# Substitutions in a minibinder against a UspA domain

The starting design is a 73-residue minibinder that lays its second strand along the edge of a target sheet and rests its second helix beside it. The target is a UspA domain-containing protein from Betaproteobacteria. Every structure here, and every gain, loss or tie, is a computed estimate rather than a measurement.

Target sequence: MFKHILIPTDGSAVANKAVKAGIQLAKALGAKVTGYYAVEPMRPHVYGEGHMITNSQMVKAWEERAREYGERQLEILAKSAKAAGVPFNALVTVAETPYEGIIEATKQQKCDAIFMASHGRSGLQGLIMGSVTHKVLAHSTLPVLVYR

Starting binder sequence: SVKTFELTLEIPGYYLNVKLKNKKQIRLMKKLYKKFMKKVRKTQKKNGGPPTKEEMEAMLIDMLKELPKVLAQ

Folding the sequences together gives this model.
């Protein structure tokens, strides 16, 4: 039986529908859920040959705000999981790319499956996680269930 | 780089990708897929048409309950 499903989200309404569907699936399977939010590093704009460098305090402040946002999104979903009777924990990490963060989170949390959002082939919309989903599918050794 | 066999299953509302790493897993996964398809065909005959979304989800869940046994091989 699957024991622990990773469900990433970017906080969008579309991604949150996928998390809700994933929580219902986990309930049916008797699995617990980790909700995951990846914080992308602040990427400074290099301007000319001058070191237009964001200072470390500015980078740290960005990451703190992004982490707080991710935590708030996952708290909303944690309440939904509690209402469904599904054990749920939230995880926020800083990751160079979202797909790498997702894969690393499955290792850290010892997940045995990934459940994530995608649009269908026809009418695919440019969701931020569309290319992330492709990369997770390419790089994951775990089963990946994509909600359409 | 290690070669893996991939199975992709497209059903209404879902897209499942499974990586299989040896012949035993492949054989067992084919058996599991045949069970799933037998249920789909039986439901189509019963309905005189395609399974409902709820029926497809139930059959997917049944398959997912068996899948970890396949992957443990």
């Amino acid at each position: 039986m699957f024991k622990h499903i990773l469900i990433p989200t970017d906080g969008s309404a579309v991604a949150n529908k996928a998390v809700k569907a994933g929580i219902q699936l986990a309930k049916a399977l008797g699995a617990k859920v980790t909700g995951y939010y990846a914080v992308e590093p602040m990427r400074p704009h290099v301007y000319g040959e001058g070191h237009m460098i964001t200072n470390s305090q500015m980078v740290k402040a960005w990451e703190e705000r992004a982490r707080e946002y991710g935590e708030r999104q996952l708290e909303i979903l944690a309440k939904s999981a509690k209402a469904a009777g599904v054990p749920f924990n939230a995880l926020v990490t800083v990751a160079e790319t979202p797909y790498e963060g997702i894969i690393e989170a499955t290792k850290q949390q010892k997940c045995d499956a990934i459940f994530m959002a995608s649009h269908g082939r026809s009418g695919l919309q440019g969701l931020i996680m569309g290319s992330v989903t492709h990369k997770v599918l390419a790089h994951s050794t775990l089963p990946v269930l994509v909600y359409r | 780089s290690v070669k893996t066999f991939e199975l992709t299953l497209e059903i209404p509302g879902y897209y499942l990708n499974v990586k299989l790493k040896n012949k035993k897993q492949i054989r067992l996964m084919k058996k599991l897929y045949k069970k799933f398809m037998k249920k789909v065909r039986k439901t189509q005959k019963k309905n005189g048409g395609p399974p409902t979304k709820e029926e497809m989800e139930a059959m997917l869940i049944d398959m997912l309950k068996e899948l970890p046994k396949v992957l443990a091989q």

Binder G13, Y15 and N17 form backbone hydrogen bonds with target R148, V146 and V144, respectively. Between them, binder Y14 and L16 meet target L145. On the binder's second helix, L60, I61, L64, L67, P68 and L71 cover a largely nonpolar surface made of target M1, F2, L25, A28, L29, P143 and L145.

Each step alters the reference, meaning the best design so far. All substitutions are in the binder.

## Step 1: G13F

Q: Is G13F likely to strengthen binding?

A: No, it is probably neutral. Phenylalanine keeps this loop position's backbone bond to target R148, but its ring finds no partner. Elsewhere, binder I11 and Y15 gain contact with target R148, and binder K19 with target T141, without evident benefit. The starting design remains the reference.

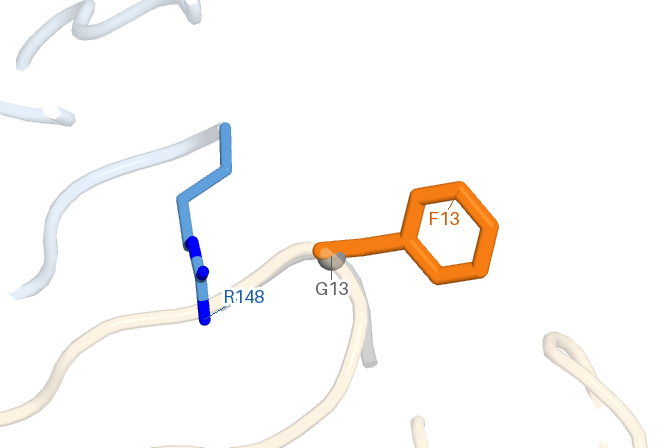
G13F beside target R148, with the old side chain in gray, the new one in orange and target residues in blue. Throughout, dashed lines are the polar contacts of just the one model drawn; the discussion ignores those that don't recur across predictions.

## Step 2: L16A

Q: What is the verdict on L16A?

A: Unfavourable, with far weaker predicted binding. Leucine on the pairing strand sits against target L145, whereas alanine only grazes V144 and L145. Shortening the side chain probably leaves a gap in the hydrophobic interface.

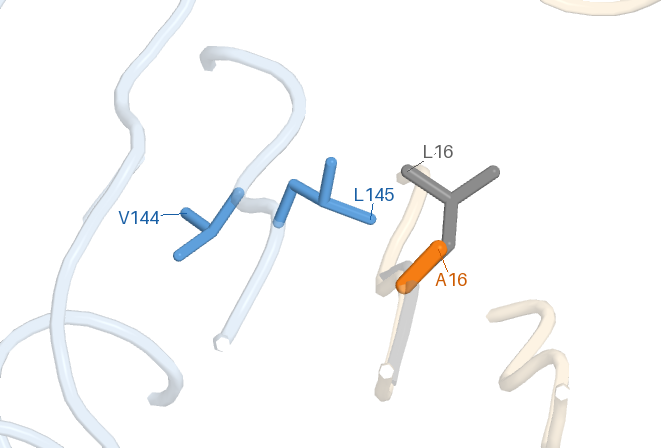
L16A with target V144 and L145.

## Step 3: N17S

Q: Does N17S leave predicted binding unchanged?

A: Yes, essentially. Serine gives up asparagine's contact with target L137 but preserves the backbone bond to V144. This strand position seems to contribute mainly through its main chain. The reference keeps N17.

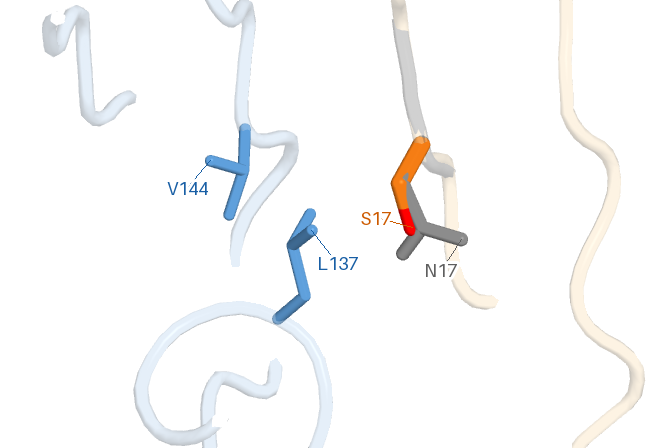
N17S with target L137 and V144.

## Step 4: G13E and L71M

Q: Would you expect G13E with L71M to destabilise the complex?

A: Yes, it is likely destabilised. Glutamate retains the loop's backbone bond to target R148 without forming a salt bridge. Methionine, on the second helix, touches target P143 as leucine does, and binder L67 now reaches it too. These contacts do not explain the decline, and neither substitution can be singled out.

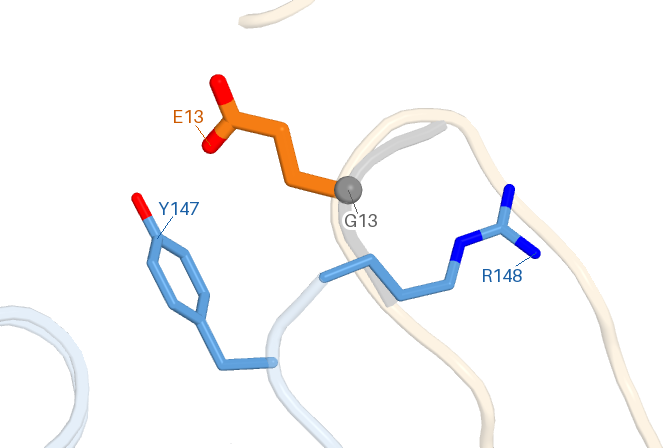
G13E with target Y147 and R148.

## Step 5: L16M

Q: Is L16M predicted to give a stronger binder, a weaker binder or no change?

A: A weaker binder. Methionine still meets target L145, so the contact itself survives. Together with the alanine result, this suggests that shape matters: a flexible, unbranched chain may fill the space less well than leucine.

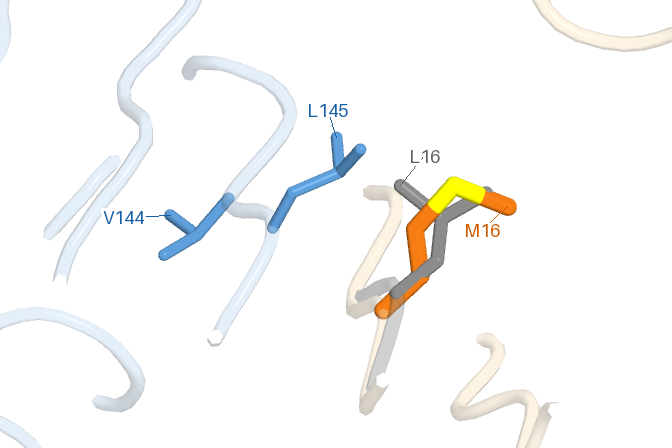
L16M with target V144 and L145.

## Step 6: Y15K

Q: Is Y15K likely to strengthen binding?

A: No, it probably makes little difference. Lysine loses tyrosine's side-chain contacts with target L137 and V146 while keeping the backbone bond to V146, and binder L67 picks up target P143. The aromatic ring appears dispensable on this face of the strand. The reference is unchanged.

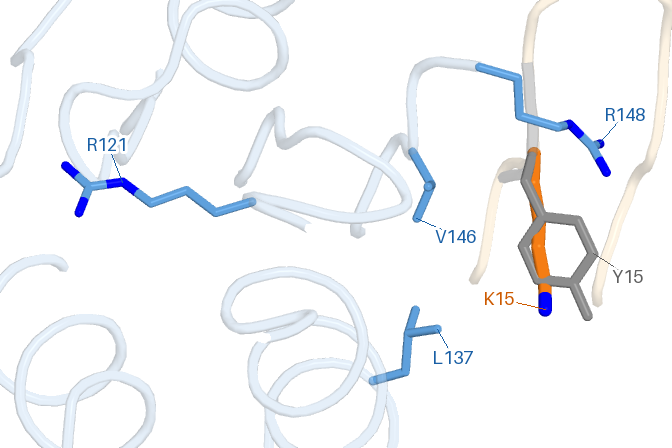
Y15K with target R121, L137, V146 and R148.

## Step 7: Y15L

Q: What is the verdict on Y15L?

A: Favourable: predicted binding improves, and this becomes the reference. Leucine lets go of target L137 but keeps both the backbone bond and the side-chain contact with V146. A compact nonpolar group may suit that valine better than tyrosine or lysine does. Binder K19 gains target T141 and binder L67 gains P143, but each contact also appears in an earlier neutral step.

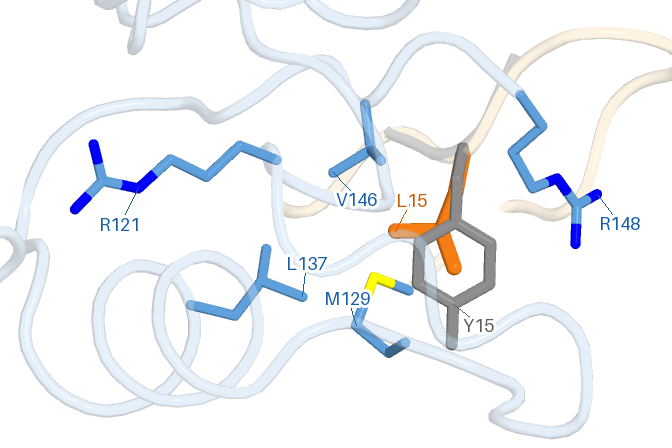
Y15L with target R121, M129, L137, V146 and R148.

## Step 8: K53R and L64K

Q: Do K53R and L64K together leave predicted binding unchanged?

A: No, it falls sharply, and the binder can no longer be placed reliably. Both positions are on the second helix. K53 has no lasting target contact, while L64 nestles among target F2, L25 and L29. A charge in that oily patch is the likelier cause, though it is not tested alone.

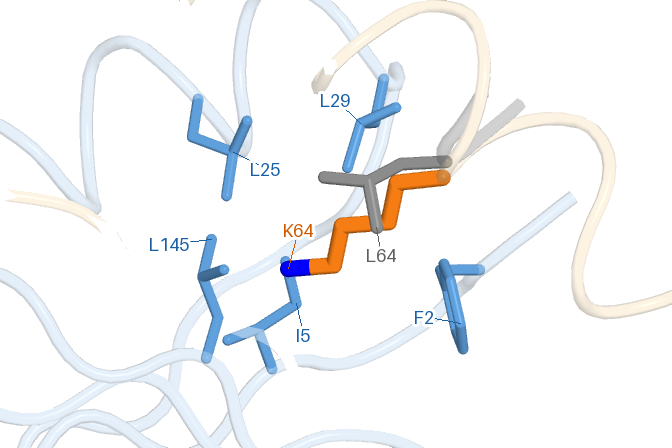
L64K laid onto the earlier design's pose, with target F2, I5, L25, L29 and L145.

## Step 9: E6P

Q: Would you expect E6P to destabilise the complex?

A: No, the complex is likely stabilised, and E6P joins Y15L in the reference. Glutamate on the first strand only brushes target L137, and proline makes no persistent contact. The contacts do not account for the gain; proline might act by restricting the binder's backbone.

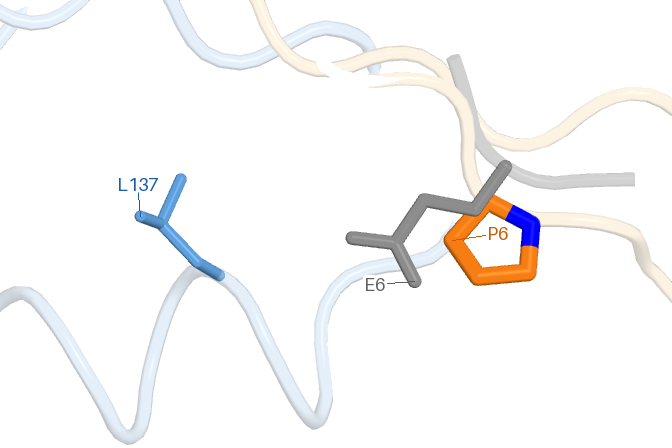
E6P with target L137.

## Step 10: L16V

Q: Where do the predictions put L16V: stronger binder, weaker binder or no change?

A: Weaker binder. Valine only skims target V144 and L145, where leucine leans on L145. Binder Y14 also loses target L145, although binder L64 gains it. Valine is nonpolar and suits strands, but it seems too short here.

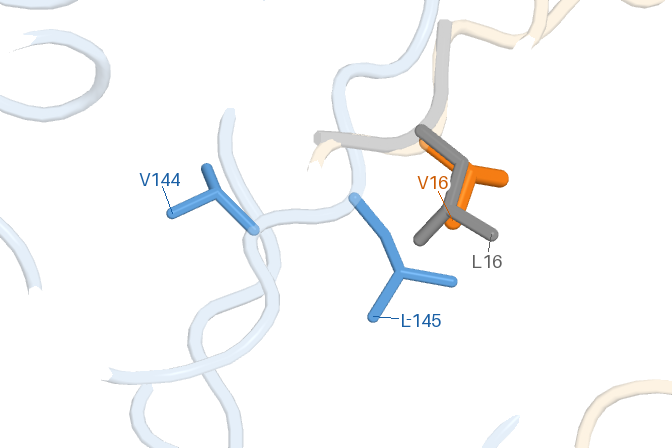
L16V with target V144 and L145.

## Step 11: L15I and K19Y

Q: Are L15I and K19Y together likely to strengthen binding?

A: No, the pair is probably neutral. Isoleucine keeps the backbone bond to target V146 but moves its side-chain contact to M129 and R148. Further along the strand, lysine touches target T141 and hydrogen-bonds to the backbones of L137 and S140. Tyrosine keeps the L137 bond, loses the S140 bond and spreads across S140 through V144. The wider coverage brings no net gain, and neither substitution is kept.

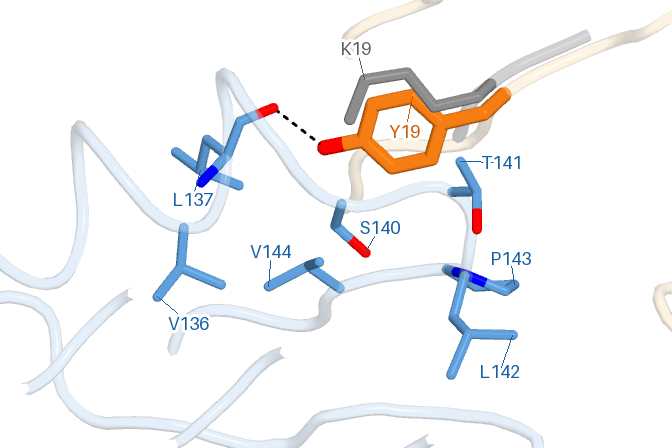
K19Y with target V136, L137, S140, T141, L142, P143 and V144.

## Step 12: L64R and L67T

Q: What is the verdict on L64R with L67T?

A: Strongly unfavourable for predicted binding, with no dependable placement of the binder. In the reference, both helix leucines contact target F2, and L64 also meets L25 and L29. Arginine brings charge and threonine a smaller, polar group, so either could spoil this hydrophobic contact.

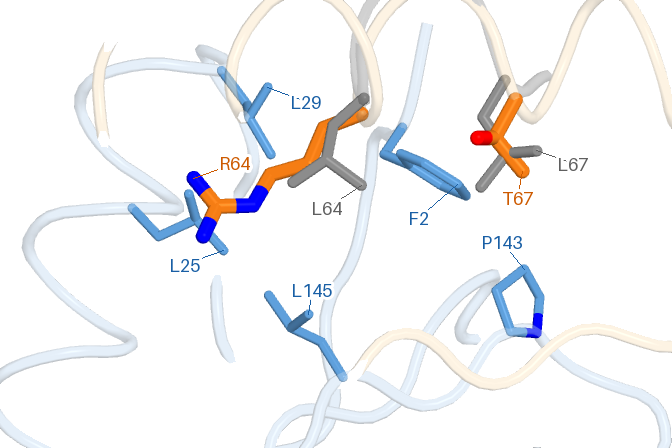
L64R and L67T laid onto the earlier design's pose, with target F2, L25, L29, P143 and L145.

## Step 13: Y14S and L64M

Q: Do Y14S and L64M together leave predicted binding unchanged?

A: No, it goes down. The strand's tyrosine lies against target F115, L145 and Y147, and its backbone bonds to R148. Serine loses that bond and makes only glancing contact with L145 through R148. Methionine keeps target F2 and L29 but loses L25. Both changes thin the nonpolar packing, and either could be responsible.

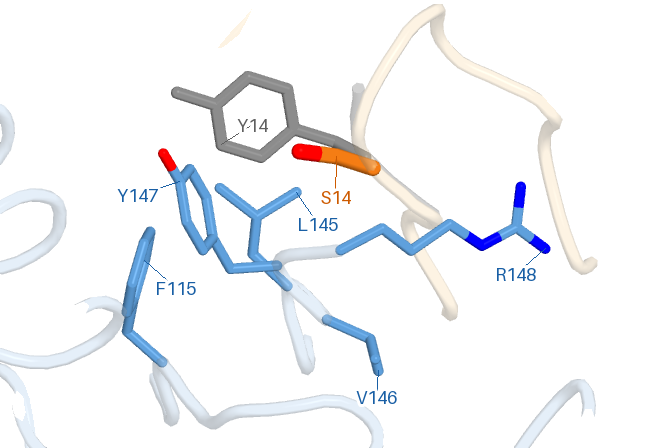
Y14S with target F115, L145, V146, Y147 and R148.

## Step 14: E10D and L71I

Q: Would you expect E10D with L71I to destabilise the complex?

A: No, its stability likely stays the same. On the first strand, aspartate preserves glutamate's salt bridge with target R148. On the second helix, isoleucine preserves leucine's contact with target P143. Similar chemistry appears to do the same jobs, and the reference stands.

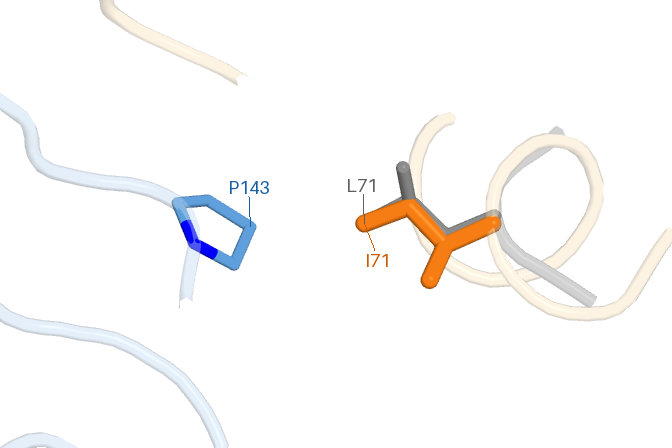
L71I with target P143.

## Step 15: Y14F and L67Y

Q: Sort Y14F with L67Y by predicted effect: stronger binder, weaker binder or no change?

A: Weaker binder. Phenylalanine retains target F115, L145 and Y147, but the backbone bond to R148 disappears. Tyrosine at 67 extends from target F2 to M1 and P143, while binder P68 loses F2 and binder L71 loses P143. Binder L15 also trades target V146 for R148, and binder I61 gains L29. The larger ring at 67 may crowd its neighbours, but the two substitutions cannot be separated.

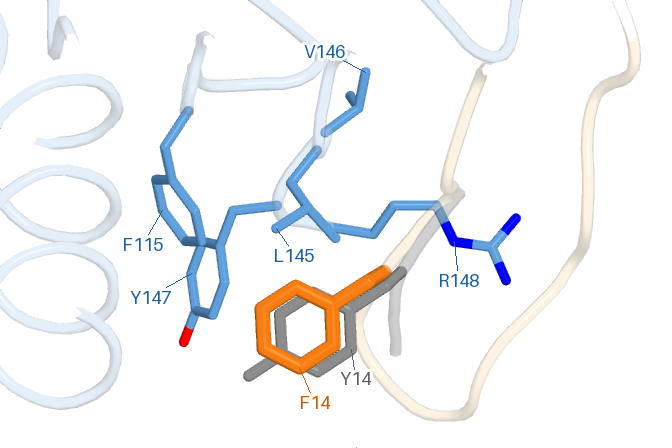
Y14F with target F115, L145, V146, Y147 and R148.

## Step 16: L15W

Q: Is L15W likely to strengthen binding?

A: No, it is probably neutral. Tryptophan keeps leucine's backbone bond and side-chain contact with target V146, and also reaches M129 and R148. There is apparently room for bulk but no reward for it, so L15 stays.

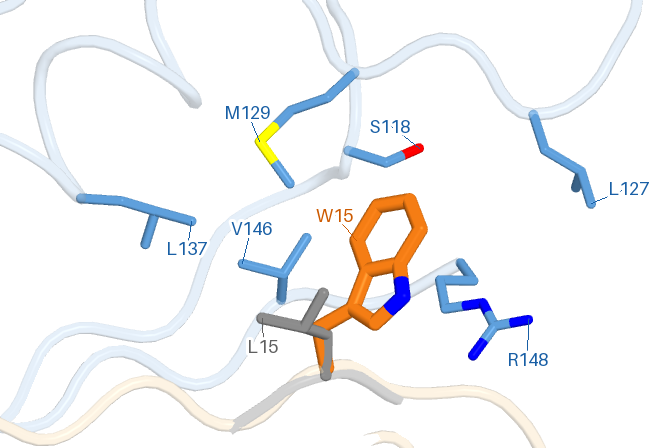
L15W with target S118, L127, M129, L137, V146 and R148.

## Step 17: F36M and I61V

Q: What is the verdict on F36M with I61V?

A: Favourable: predicted binding improves, and both enter the reference. Position 36, on the first helix, has no sustained target contact as either residue. On the second helix, valine keeps target A28 but loses isoleucine's contact with L25. The contacts do not explain the gain. The binder's own packing might improve, but neither substitution can take the credit alone.

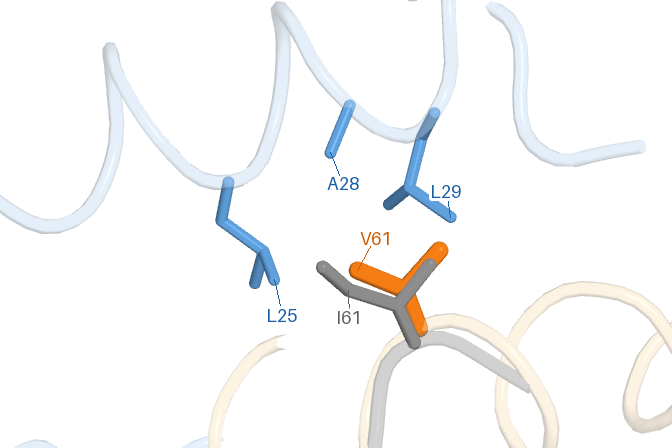
I61V with target L25, A28 and L29.

## Step 18: L16E and E57R

Q: Do L16E and E57R together leave predicted binding unchanged?

A: No, it drops steeply, and no trustworthy bound arrangement emerges. Glutamate puts a charge where leucine meets target L145. Arginine reverses the charge of a second-helix residue that only lightly contacts target Q24 and L25. The earlier results at position 16 make L16E the stronger suspect, though E57R may contribute.

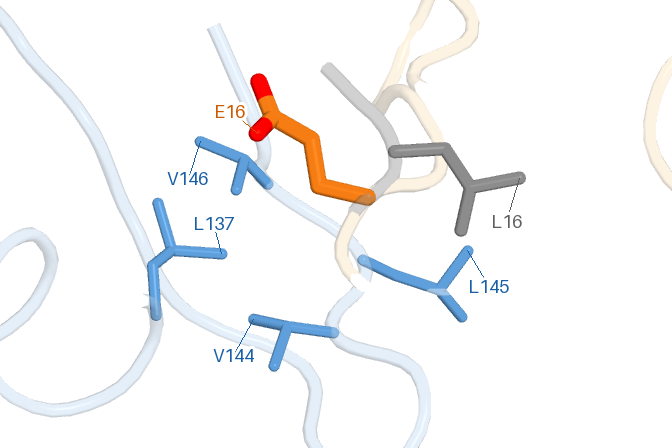
L16E with target L137, V144, L145 and V146.

## Step 19: I11E

Q: Would you expect I11E to destabilise the complex?

A: Yes, it is likely destabilised by a large margin. Isoleucine on the first strand bonds to target R148 through its backbone, whereas glutamate holds no stable contact despite its complementary charge. Binder Y14 also loses its bond to R148, and binder K19 its bond to target L137. These wider losses suggest that isoleucine's side chain helps hold the binder's strands in position.

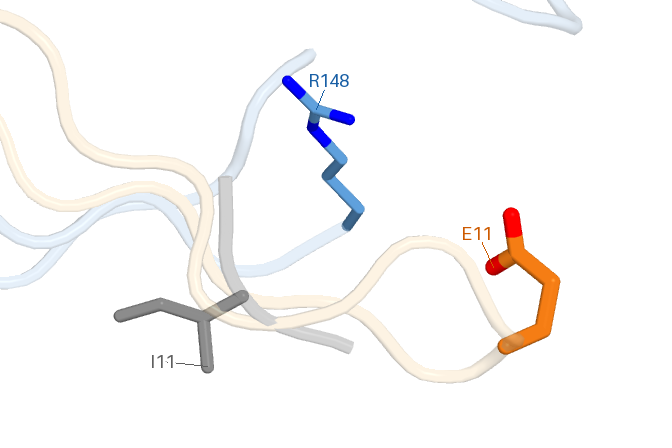
I11E with target R148, the old binder laid onto the new pose.

## The resulting design

The best design is the reference from step 17, carrying E6P, Y15L, F36M and I61V. It is predicted to bind far better than the starting design, and its interface is modelled with confidence.

Final binder sequence: SVKTFPLTLEIPGYLLNVKLKNKKQIRLMKKLYKKMMKKVRKTQKKNGGPPTKEEMEAMLVDMLKELPKVLAQ

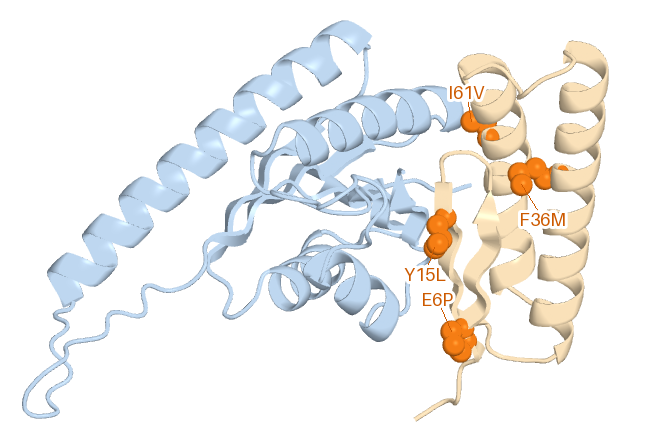
The whole final complex, with the target in pale blue, the binder in pale orange and the side chains that differ from the start as orange spheres.

## What this target wants from a binder

The predictions favour a strand whose backbone, at binder positions 13, 15 and 17, pairs with target R148, V146 and V144. Position 16 does best with leucine against target L145; both shorter side chains and methionine fall behind. Tyrosine at 14 covers target F115, L145 and Y147 and is worth keeping, although its replacements appear only in pairs. Position 15 is more tolerant, with leucine improving on tyrosine and tryptophan adding nothing further. Position 17 accepts serine, and K19 reaches the target backbone at L137 and S140.

On the second helix, the predictions favour nonpolar side chains: leucine at 64 among target F2, L25 and L29, leucine at 67 against F2, and leucine or isoleucine at 71 against P143. Proline at 6 and the pairing of M36 with V61 are also favoured, for reasons the contacts do not reveal.

The changes to avoid are shrinking L16, replacing I11 with glutamate and, judging from paired substitutions, placing a charge at 16 or 64. Extra contacts alone do not reliably improve predicted binding to this target.